# Antibody Fv design against a DUF739 domain-containing protein

Target, a DUF739 domain-containing protein (residues unprefixed): MDYDLLKVKMKKNKVTYETMAKLLGLTLNGFANKINRTNSSGFYVDEANLIRQKLNLSQEEAFTIFFNN

Starting Fv (heavy chain H:, light chain L:, each numbered sequentially): VH: QVQLVQSGAEVKKPGASVKVSCKASGYTFDNSLISWVRQAPGQGIEWMGWIAGVGVFINYAQKVQGRVTMTTDRSTSTAYMDLRSLRSDDTAVYYCARAGPARLGSSGNDYGMDVWGQGTTVTVSS VL: DVVMTQSPLSLPVTLGQPASISCRSSQSLLNKYGNIELNWFQQRPGQSPRRLIYKVSNRASGVPDRFSGSGSGTDFTLKISRVEAEDVGFYYCMQSVQYPYTFGGGTKVEIK

A model of the two together, with the target as the first chain:
Amino acid sequence: MDYDLLKVKMKKNKVTYETMAKLLGLTLNGFANKINRTNSSGFYVDEANLIRQKLNLSQEEAFTIFFNN
Amino acid sequence: QVQLVQSGAEVKKPGASVKVSCKASGYTFDNSLISWVRQAPGQGIEWMGWIAGVGVFINYAQKVQGRVTMTTDRSTSTAYMDLRSLRSDDTAVYYCARAGPARLGSSGNDYGMDVWGQGTTVTVSS
Amino acid sequence: DVVMTQSPLSLPVTLGQPASISCRSSQSLLNKYGNIELNWFQQRPGQSPRRLIYKVSNRASGVPDRFSGSGSGTDFTLKISRVEAEDVGFYYCMQSVQYPYTFGGGTKVEIK
């Protein structure tokens, strides 16, 4: 739920979980845990910035994905 | 040890600008938020906004939006708050405070202000 | 904006006696993860604020156990079980669930 828009953006940009995990220095399972919110996992602010750059997200889109609490 | 050290006191005239710095040490600057708050003499505390250490994510309080610019310098672990078009009611002690989650959207995160700078007195008088 | 209302505004206390400070929010402070985002800060004379309590009842690191927080709904309490001279100053509650983050008006604790 919290990262549903992120999953949509990754699909539209044809960026796989494996590609994103490598960008963030995570294992594939590590990335999957974060994006699926397993055990209350989530992205660090610097990881969110790298994702924003990779997917060319606007500030508004990135804010909606990561800071909409 | 986590520490936030702010720039020194400023005296300004109405219509001028002030830029307050907040140098962080003892933690990973890029992974946290820096909130800016102010406290007018004899008054309570007003939140002005936050900026992420990476500098891209910013949230301004609407009351000061349009007059404030928050920036960071990641190479020096320093946050800046630039307040323009100063008025006498901007006279206050300005604080930076570390605020923010270790992980975004996590249920275990702490959005409060756990470490505070020493404060910067800004006096606006004609 | 979420309005945070503290009472009393001034709290004269006798050393060694308990003190109690109330904070009421204009709306629920429950976030979407089930946490209540209510914080308490202490500001000693001439010093910057320091955090005492987060998420209603969790004591921040280095805070003596004579400080405790409680509450539910929109009503929250900070208690000092035995006031010491070093506890003089202002106390503020703050909500961090909704922008803008807002503080209570403060409670001045002083020794009578």

Binding effects were inferred from modelled complexes, so structures and outcomes alike were computed, not measured.

## Trial 1

H:P101R and H:S107R altered CDR-H3, where H:Pro101 had no stable contact and H:Ser107 hydrogen-bonded to Ser40. Predicted binding was on par with the parent sequence, which was kept. H:Arg101 packed against Tyr44 and formed a salt bridge with Asp46, but H:Arg107 only grazed Ser40, so gain and loss may have cancelled.

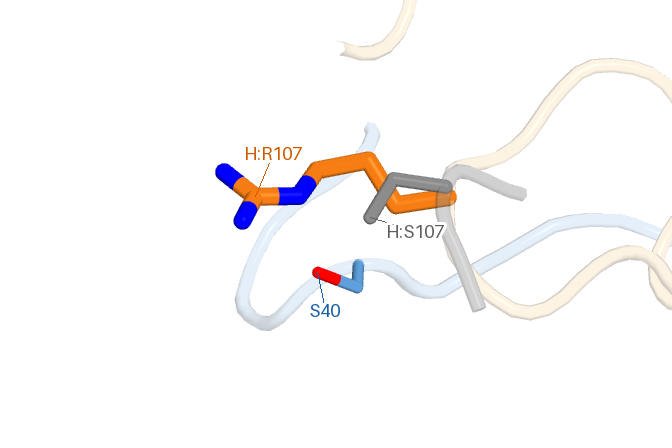
H:S107R near Ser40, with the old side chain gray, the new one orange and target residues blue. Dashes in these pictures mark polar contacts in a single prediction; the description keeps to bonds found in a majority of the models.

## Trial 2

H:F57K replaced a CDR-H2 ring lying against Val45, Ala48, Asn49, Arg52 and Phe67, while L:Y33M removed a CDR-L1 hydrogen bond to Asp2. The variant was a worse predicted binder and was dropped. No reliable pose emerged, but lysine plausibly suited that largely nonpolar patch poorly.

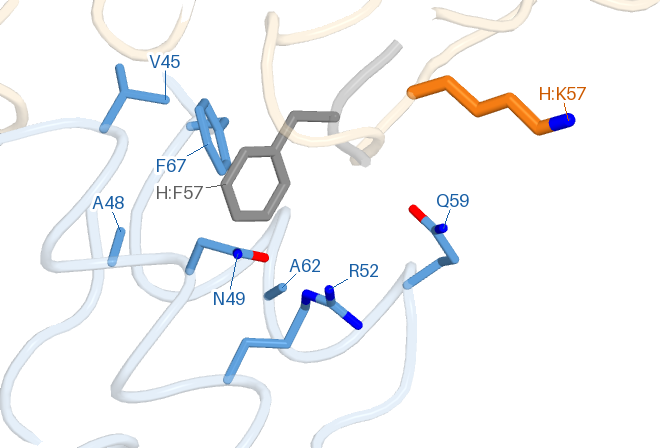
H:F57K with Val45, Ala48, Asn49, Arg52 and Phe67.

## Trial 3

H:V54I and H:V56T changed CDR-H2 valines touching Asp46 and Asn49, and Arg52, respectively. In CDR-H3, H:G108Q replaced a glycine without stable contacts, and H:Y111F a tyrosine grazing Asn69. Together they seemed to help predicted binding, and the variant became the parent sequence.

H:Ile54 kept its partners, H:Thr56 hydrogen-bonded to Asn49, H:Gln108 brushed Ser40, and H:Phe111 packed against Phe67 and Asn69. H:Asn31 also gained hydrogen bonds to Asp46. Better polar pairing and aromatic packing may both have contributed.

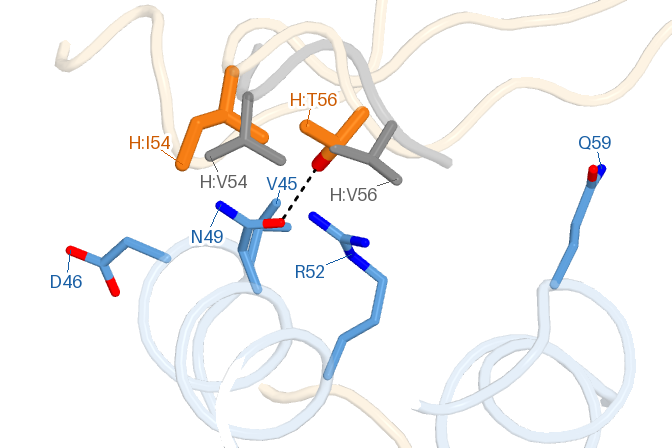
H:V54I and H:V56T with Asp46, Asn49 and Arg52.

## Trial 4

H:W50I, H:F57P, H:L104I and L:Y99L were combined. H:Trp50 in CDR-H2 had covered Phe63 and Phe67, H:Phe57 the patch around Val45, and H:Leu104 in CDR-H3 Phe43, Val45, Phe66 and Phe67. L:Tyr99 in CDR-L3 had hydrogen-bonded to the Phe67 backbone. The set was predicted to be strongly affinity-reducing and was discarded.

H:Ile50 and L:Leu99 packed only against Phe63, H:Pro57 shifted toward Gln59 and Ala62, H:Ile104 lost Phe43 packing, and H:Asn31 released Asp46. The smaller replacements for the aromatic rings probably fitted this surface less well.

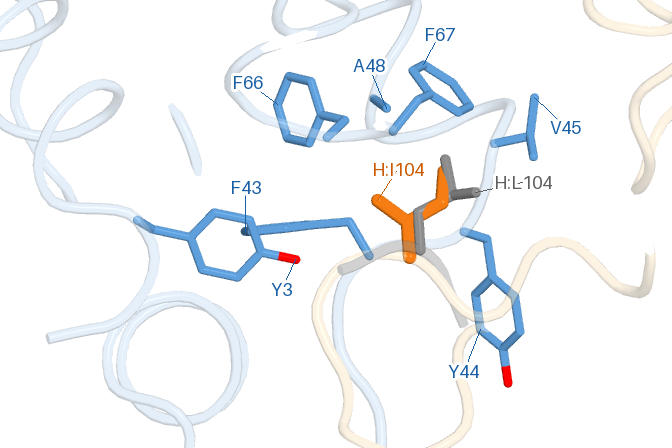
H:L104I with Phe43, Val45, Phe66 and Phe67.

## Trial 5

H:S106G changed a CDR-H3 serine skimming Arg37, Ser40 and Gly42, and H:F111D replaced the ring against Phe67 and Asn69. The pair appeared to compromise predicted binding and was dropped. H:Gly106 remained peripheral, H:Asp111 made no lasting contact, and L:Asn31 lost Asn69. Exchanging aromatic packing for a charge beside Phe67 was a plausible cost.

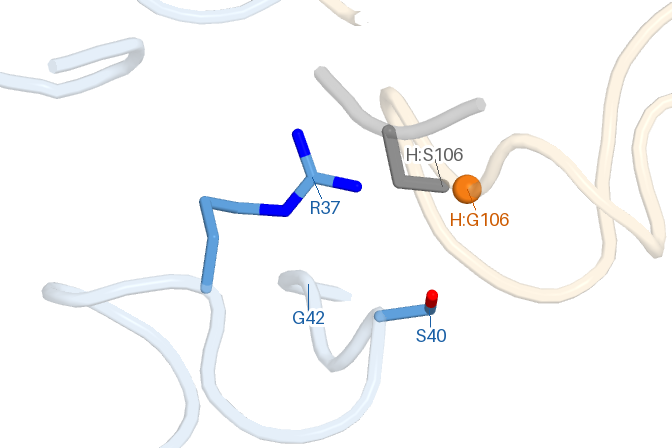
H:S106G with Arg37, Ser40 and Gly42.

## Trial 6

H:N59R, H:S106E, L:Y33M and L:S96F came together. H:Asn59 in CDR-H2 had rested on Phe63, H:Ser106 and L:Tyr33 had made glancing contacts, and the L:Ser96 backbone in CDR-L3 had hydrogen-bonded to Asn69. The predicted advantage went to the parent sequence, which stayed.

L:Phe96 retained the backbone bond and L:Met33 packed against Arg37, but H:Arg59 and H:Glu106 hardly engaged. Looser Phe63 packing and the loss of the L:Asn31 and L:Lys32 bonds to Asn69 may have been responsible.

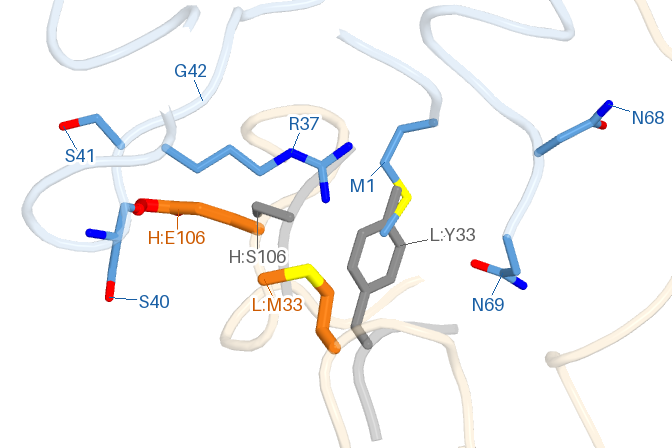
H:S106E and L:Y33M with Arg37, Ser40, Ser41 and Asn69.

## Trial 7

H:I54M changed the residue against Asp46 and Asn49. H:A102E, in CDR-H3 beside Tyr44, joined H:S106R and L:Y33W at lightly touching positions. The variant was expected to bind more weakly and was set aside.

H:Met54 added Val45, H:Glu102 packed against Tyr44, and H:Arg106 formed a salt bridge with Asp2, while L:Trp33 only brushed Asn69. These gains perhaps failed to offset H:Asn31 losing the Asp46 side chain and H:Leu104 losing Phe43 packing.

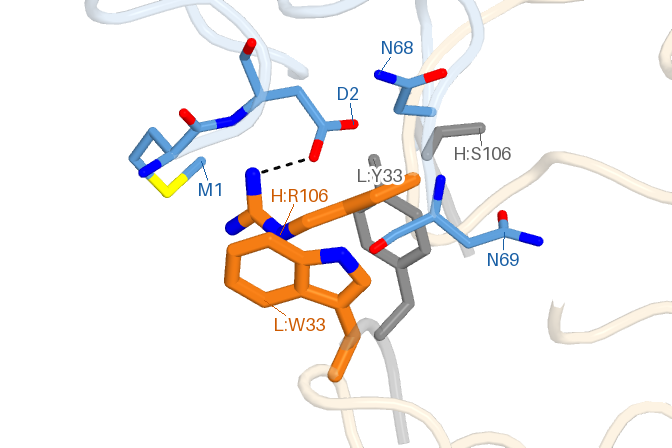
H:S106R and L:Y33W with Met1, Asp2 and Asn69, the old binder overlaid on the new pose.

## Trial 8

H:N109S replaced a CDR-H3 asparagine hydrogen-bonded to Asn69, and L:I36T a CDR-L1 residue with no stable contact. The variant was about as good a predicted binder as the parent sequence, which was retained. Neither new residue engaged the target, suggesting that this bond was dispensable.

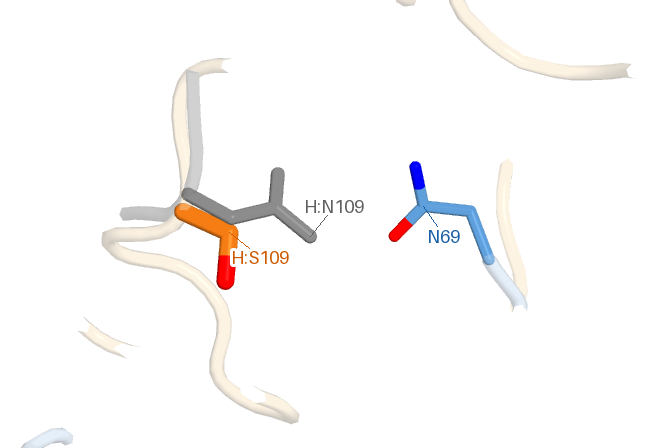
H:N109S with Asn69.

## Trial 9

H:N31L, H:W50D, H:A52V and H:L104I were tested together. H:Asn31 in CDR-H1 had hydrogen-bonded to Asp46 and the Val45 backbone, H:Ala52 in CDR-H2 had grazed Val45, and H:Trp50 and H:Leu104 had covered the target's phenylalanines. The changes seemed to hurt predicted binding severely and were discarded.

No dependable pose was obtained. Leucine could not supply asparagine's side-chain hydrogen bonds, and burying aspartate against Phe63 and Phe67 would presumably have been costly.

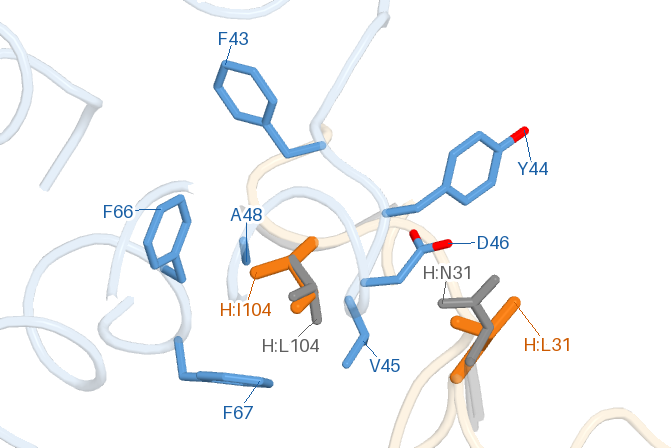
H:L104I and H:N31L with Phe43, Val45, Asp46 and Phe67.

## Trial 10

H:L33V shortened a CDR-H1 leucine just reaching Phe67, and L:Y33R replaced the tyrosine skimming Asp2, Arg37, Asn68 and Asn69. The pair was predicted to be affinity-reducing and was dropped. H:Val33 lost contact, L:Arg33 sat near Arg37, and H:Phe111 and L:Asn31 lost contacts with Asn69. Charge repulsion may have added to the lost packing.

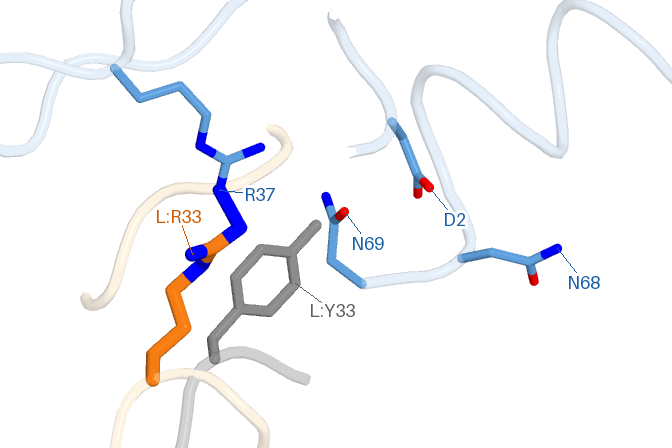
L:Y33R with Asp2, Arg37, Asn68 and Asn69.

## Trial 11

H:F57V shrank the ring spanning Val45 to Phe67, while H:S106W enlarged the serine near Ser40. The pair appeared to compromise predicted binding badly and was discarded. The pose was too uncertain to interpret, though valine probably could not cover the ring's broad patch and tryptophan may have crowded the target loop.

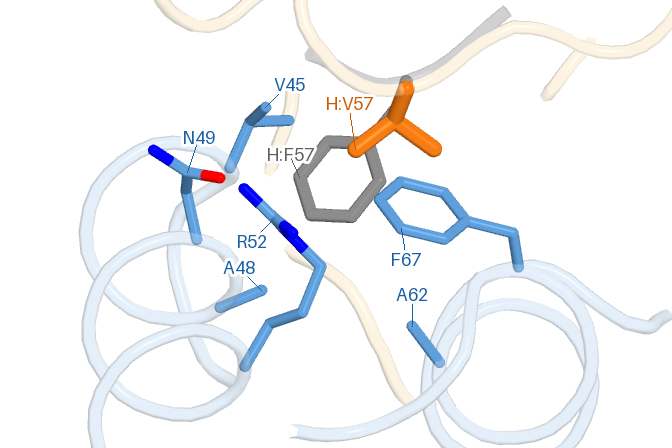
H:F57V with Val45, Ala48, Asn49, Arg52 and Phe67.

## Trial 12

H:T56V and H:N109S replaced residues hydrogen-bonded to Asn49 and Asn69, respectively. The predicted comparison was roughly a tie, so the parent sequence stayed. H:Val56 packed against Asn49 and Arg52, its backbone bonding to Gln59, while H:Ser109 again lacked contacts. These interactions apparently compensated, suggesting that threonine was not essential.

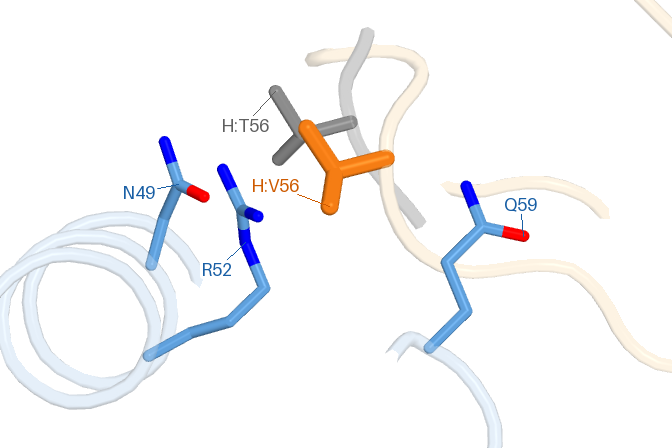
H:T56V with Asn49, Arg52 and Gln59.

## Trial 13

H:W50F changed the ring against Phe63 and Phe67, and H:N109S again replaced the partner of Asn69. The variant was expected to bind more strongly and became the parent sequence.

H:Phe50 kept both contacts and H:Ser109 made none. H:Leu33 now packed against Phe67 and H:Phe57 against Ala62, although H:Leu104 lost its Tyr3 bond and Phe43 packing. Since H:N109S had appeared in two neutral variants, H:W50F was the likelier cause, perhaps because a smaller ring let its neighbours settle closer.

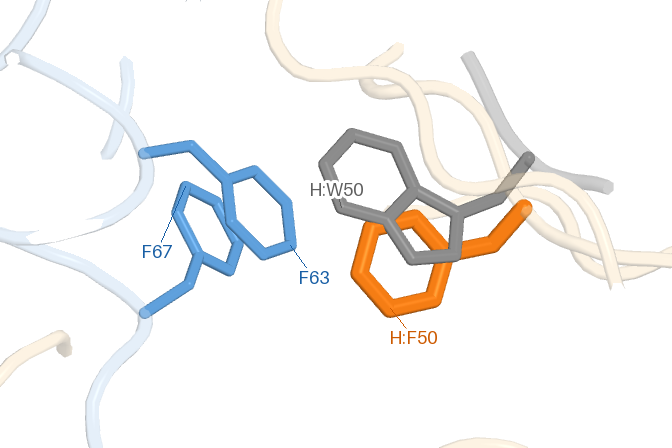
H:W50F with Phe63 and Phe67.

## Trial 14

H:R103N replaced the CDR-H3 arginine lying against Tyr44, and H:S106Q the serine now hydrogen-bonded to the Ser40 backbone. The variant was a worse predicted binder and was dropped.

H:Asn103 kept Tyr44 and bonded to the Gly42 backbone, while H:Gln106 packed against Ser40 and Ser41 without serine's bond. With hydrogen bonds both gained and lost nearby, the contacts gave no clear explanation.

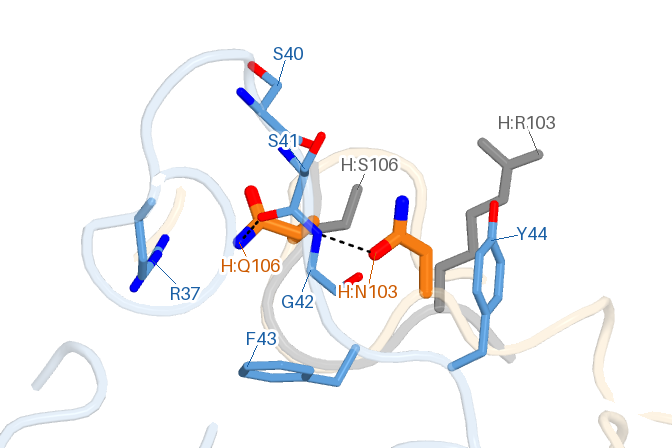
H:R103N and H:S106Q with Ser40, Ser41, Gly42 and Tyr44.

## Trial 15

H:L104I altered the leucine against Val45, Phe66 and Phe67, and L:Y99Q replaced the ring now resting on Phe63. The pair seemed to hurt predicted binding and was not kept. H:Ile104 preserved leucine's contacts, but L:Gln99 disengaged, and H:Asn31 and H:Ile54 lost contacts with Asp46. Lost aromatic packing was a plausible cause, though isoleucine's branching might also have mattered.

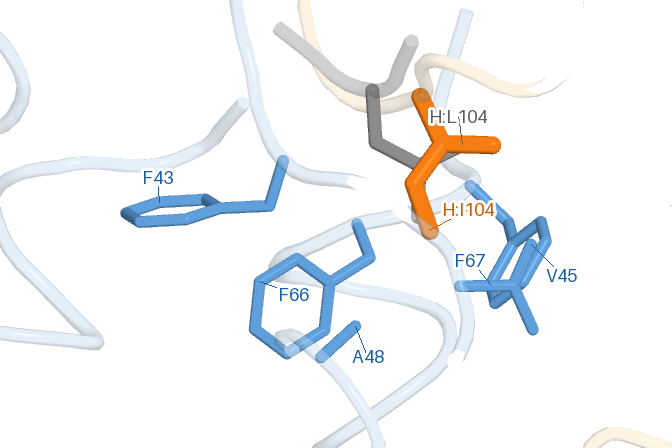
H:L104I with Phe43, Val45, Phe66 and Phe67.

## Trial 16

H:A102L enlarged an alanine grazing Phe43, Tyr44 and Val45, while L:Q98H changed a CDR-L3 residue without stable contacts. The pair was predicted to be affinity-enhancing and was carried forward. H:Leu102 still touched only lightly, L:His98 remained uninvolved, and H:Asn31 gained packing against Tyr44. These small differences did not clearly explain the improvement.

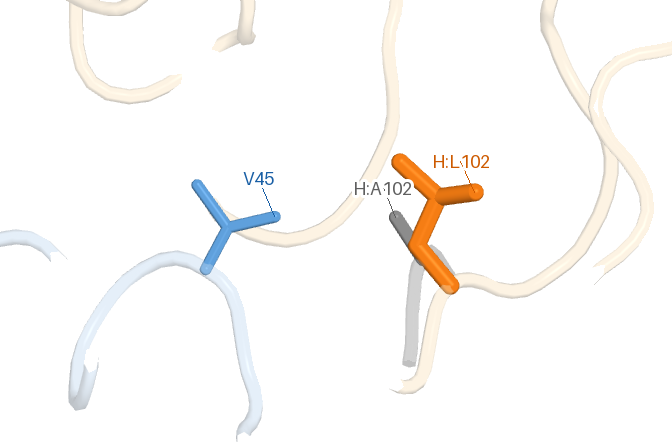
H:A102L with Val45.

## Final design and target preferences

The best design came from Trial 16, with a confidently modelled interface and far better predicted binding than the start. It carried H:W50F, H:V54I, H:V56T, H:A102L, H:G108Q, H:N109S, H:Y111F and L:Q98H.

Final Fv: VH: QVQLVQSGAEVKKPGASVKVSCKASGYTFDNSLISWVRQAPGQGIEWMGFIAGIGTFINYAQKVQGRVTMTTDRSTSTAYMDLRSLRSDDTAVYYCARAGPLRLGSSQSDFGMDVWGQGTTVTVSS VL: DVVMTQSPLSLPVTLGQPASISCRSSQSLLNKYGNIELNWFQQRPGQSPRRLIYKVSNRASGVPDRFSGSGSGTDFTLKISRVEAEDVGFYYCMQSVHYPYTFGGGTKVEIK

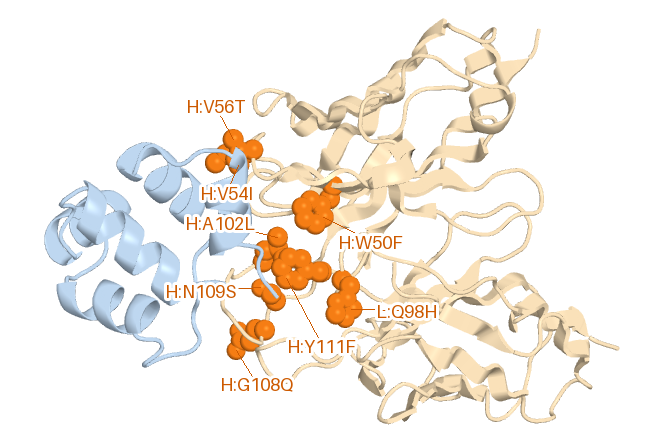
The final complex, with the target pale blue, the binder pale orange and side chains differing from the start as orange spheres.

The predictions favored covering the target's hydrophobic surface of Val45, Phe63, Phe66 and Phe67 with aromatic rings at H:50, H:57, H:111 and L:99, supported by leucines at H:33 and H:104. Phenylalanine appeared preferable to tryptophan at H:50.

Around that core, they favored H:Asn31 bonding to Asp46, H:Arg103 against Tyr44, H:Ser106 beside Ser40, L:Tyr33 near Met1, and a backbone bond from H:Leu104 to Phe43. Threonine or valine served at H:56, and H:109 needed no contact.

The predictions disfavored charged or smaller nonaromatic replacements for the core rings, isoleucine at H:104, and arginine at L:33 near Arg37. Variants with new peripheral salt bridges brought no net gain. Because replacements were always combined, these preferences remained inferences.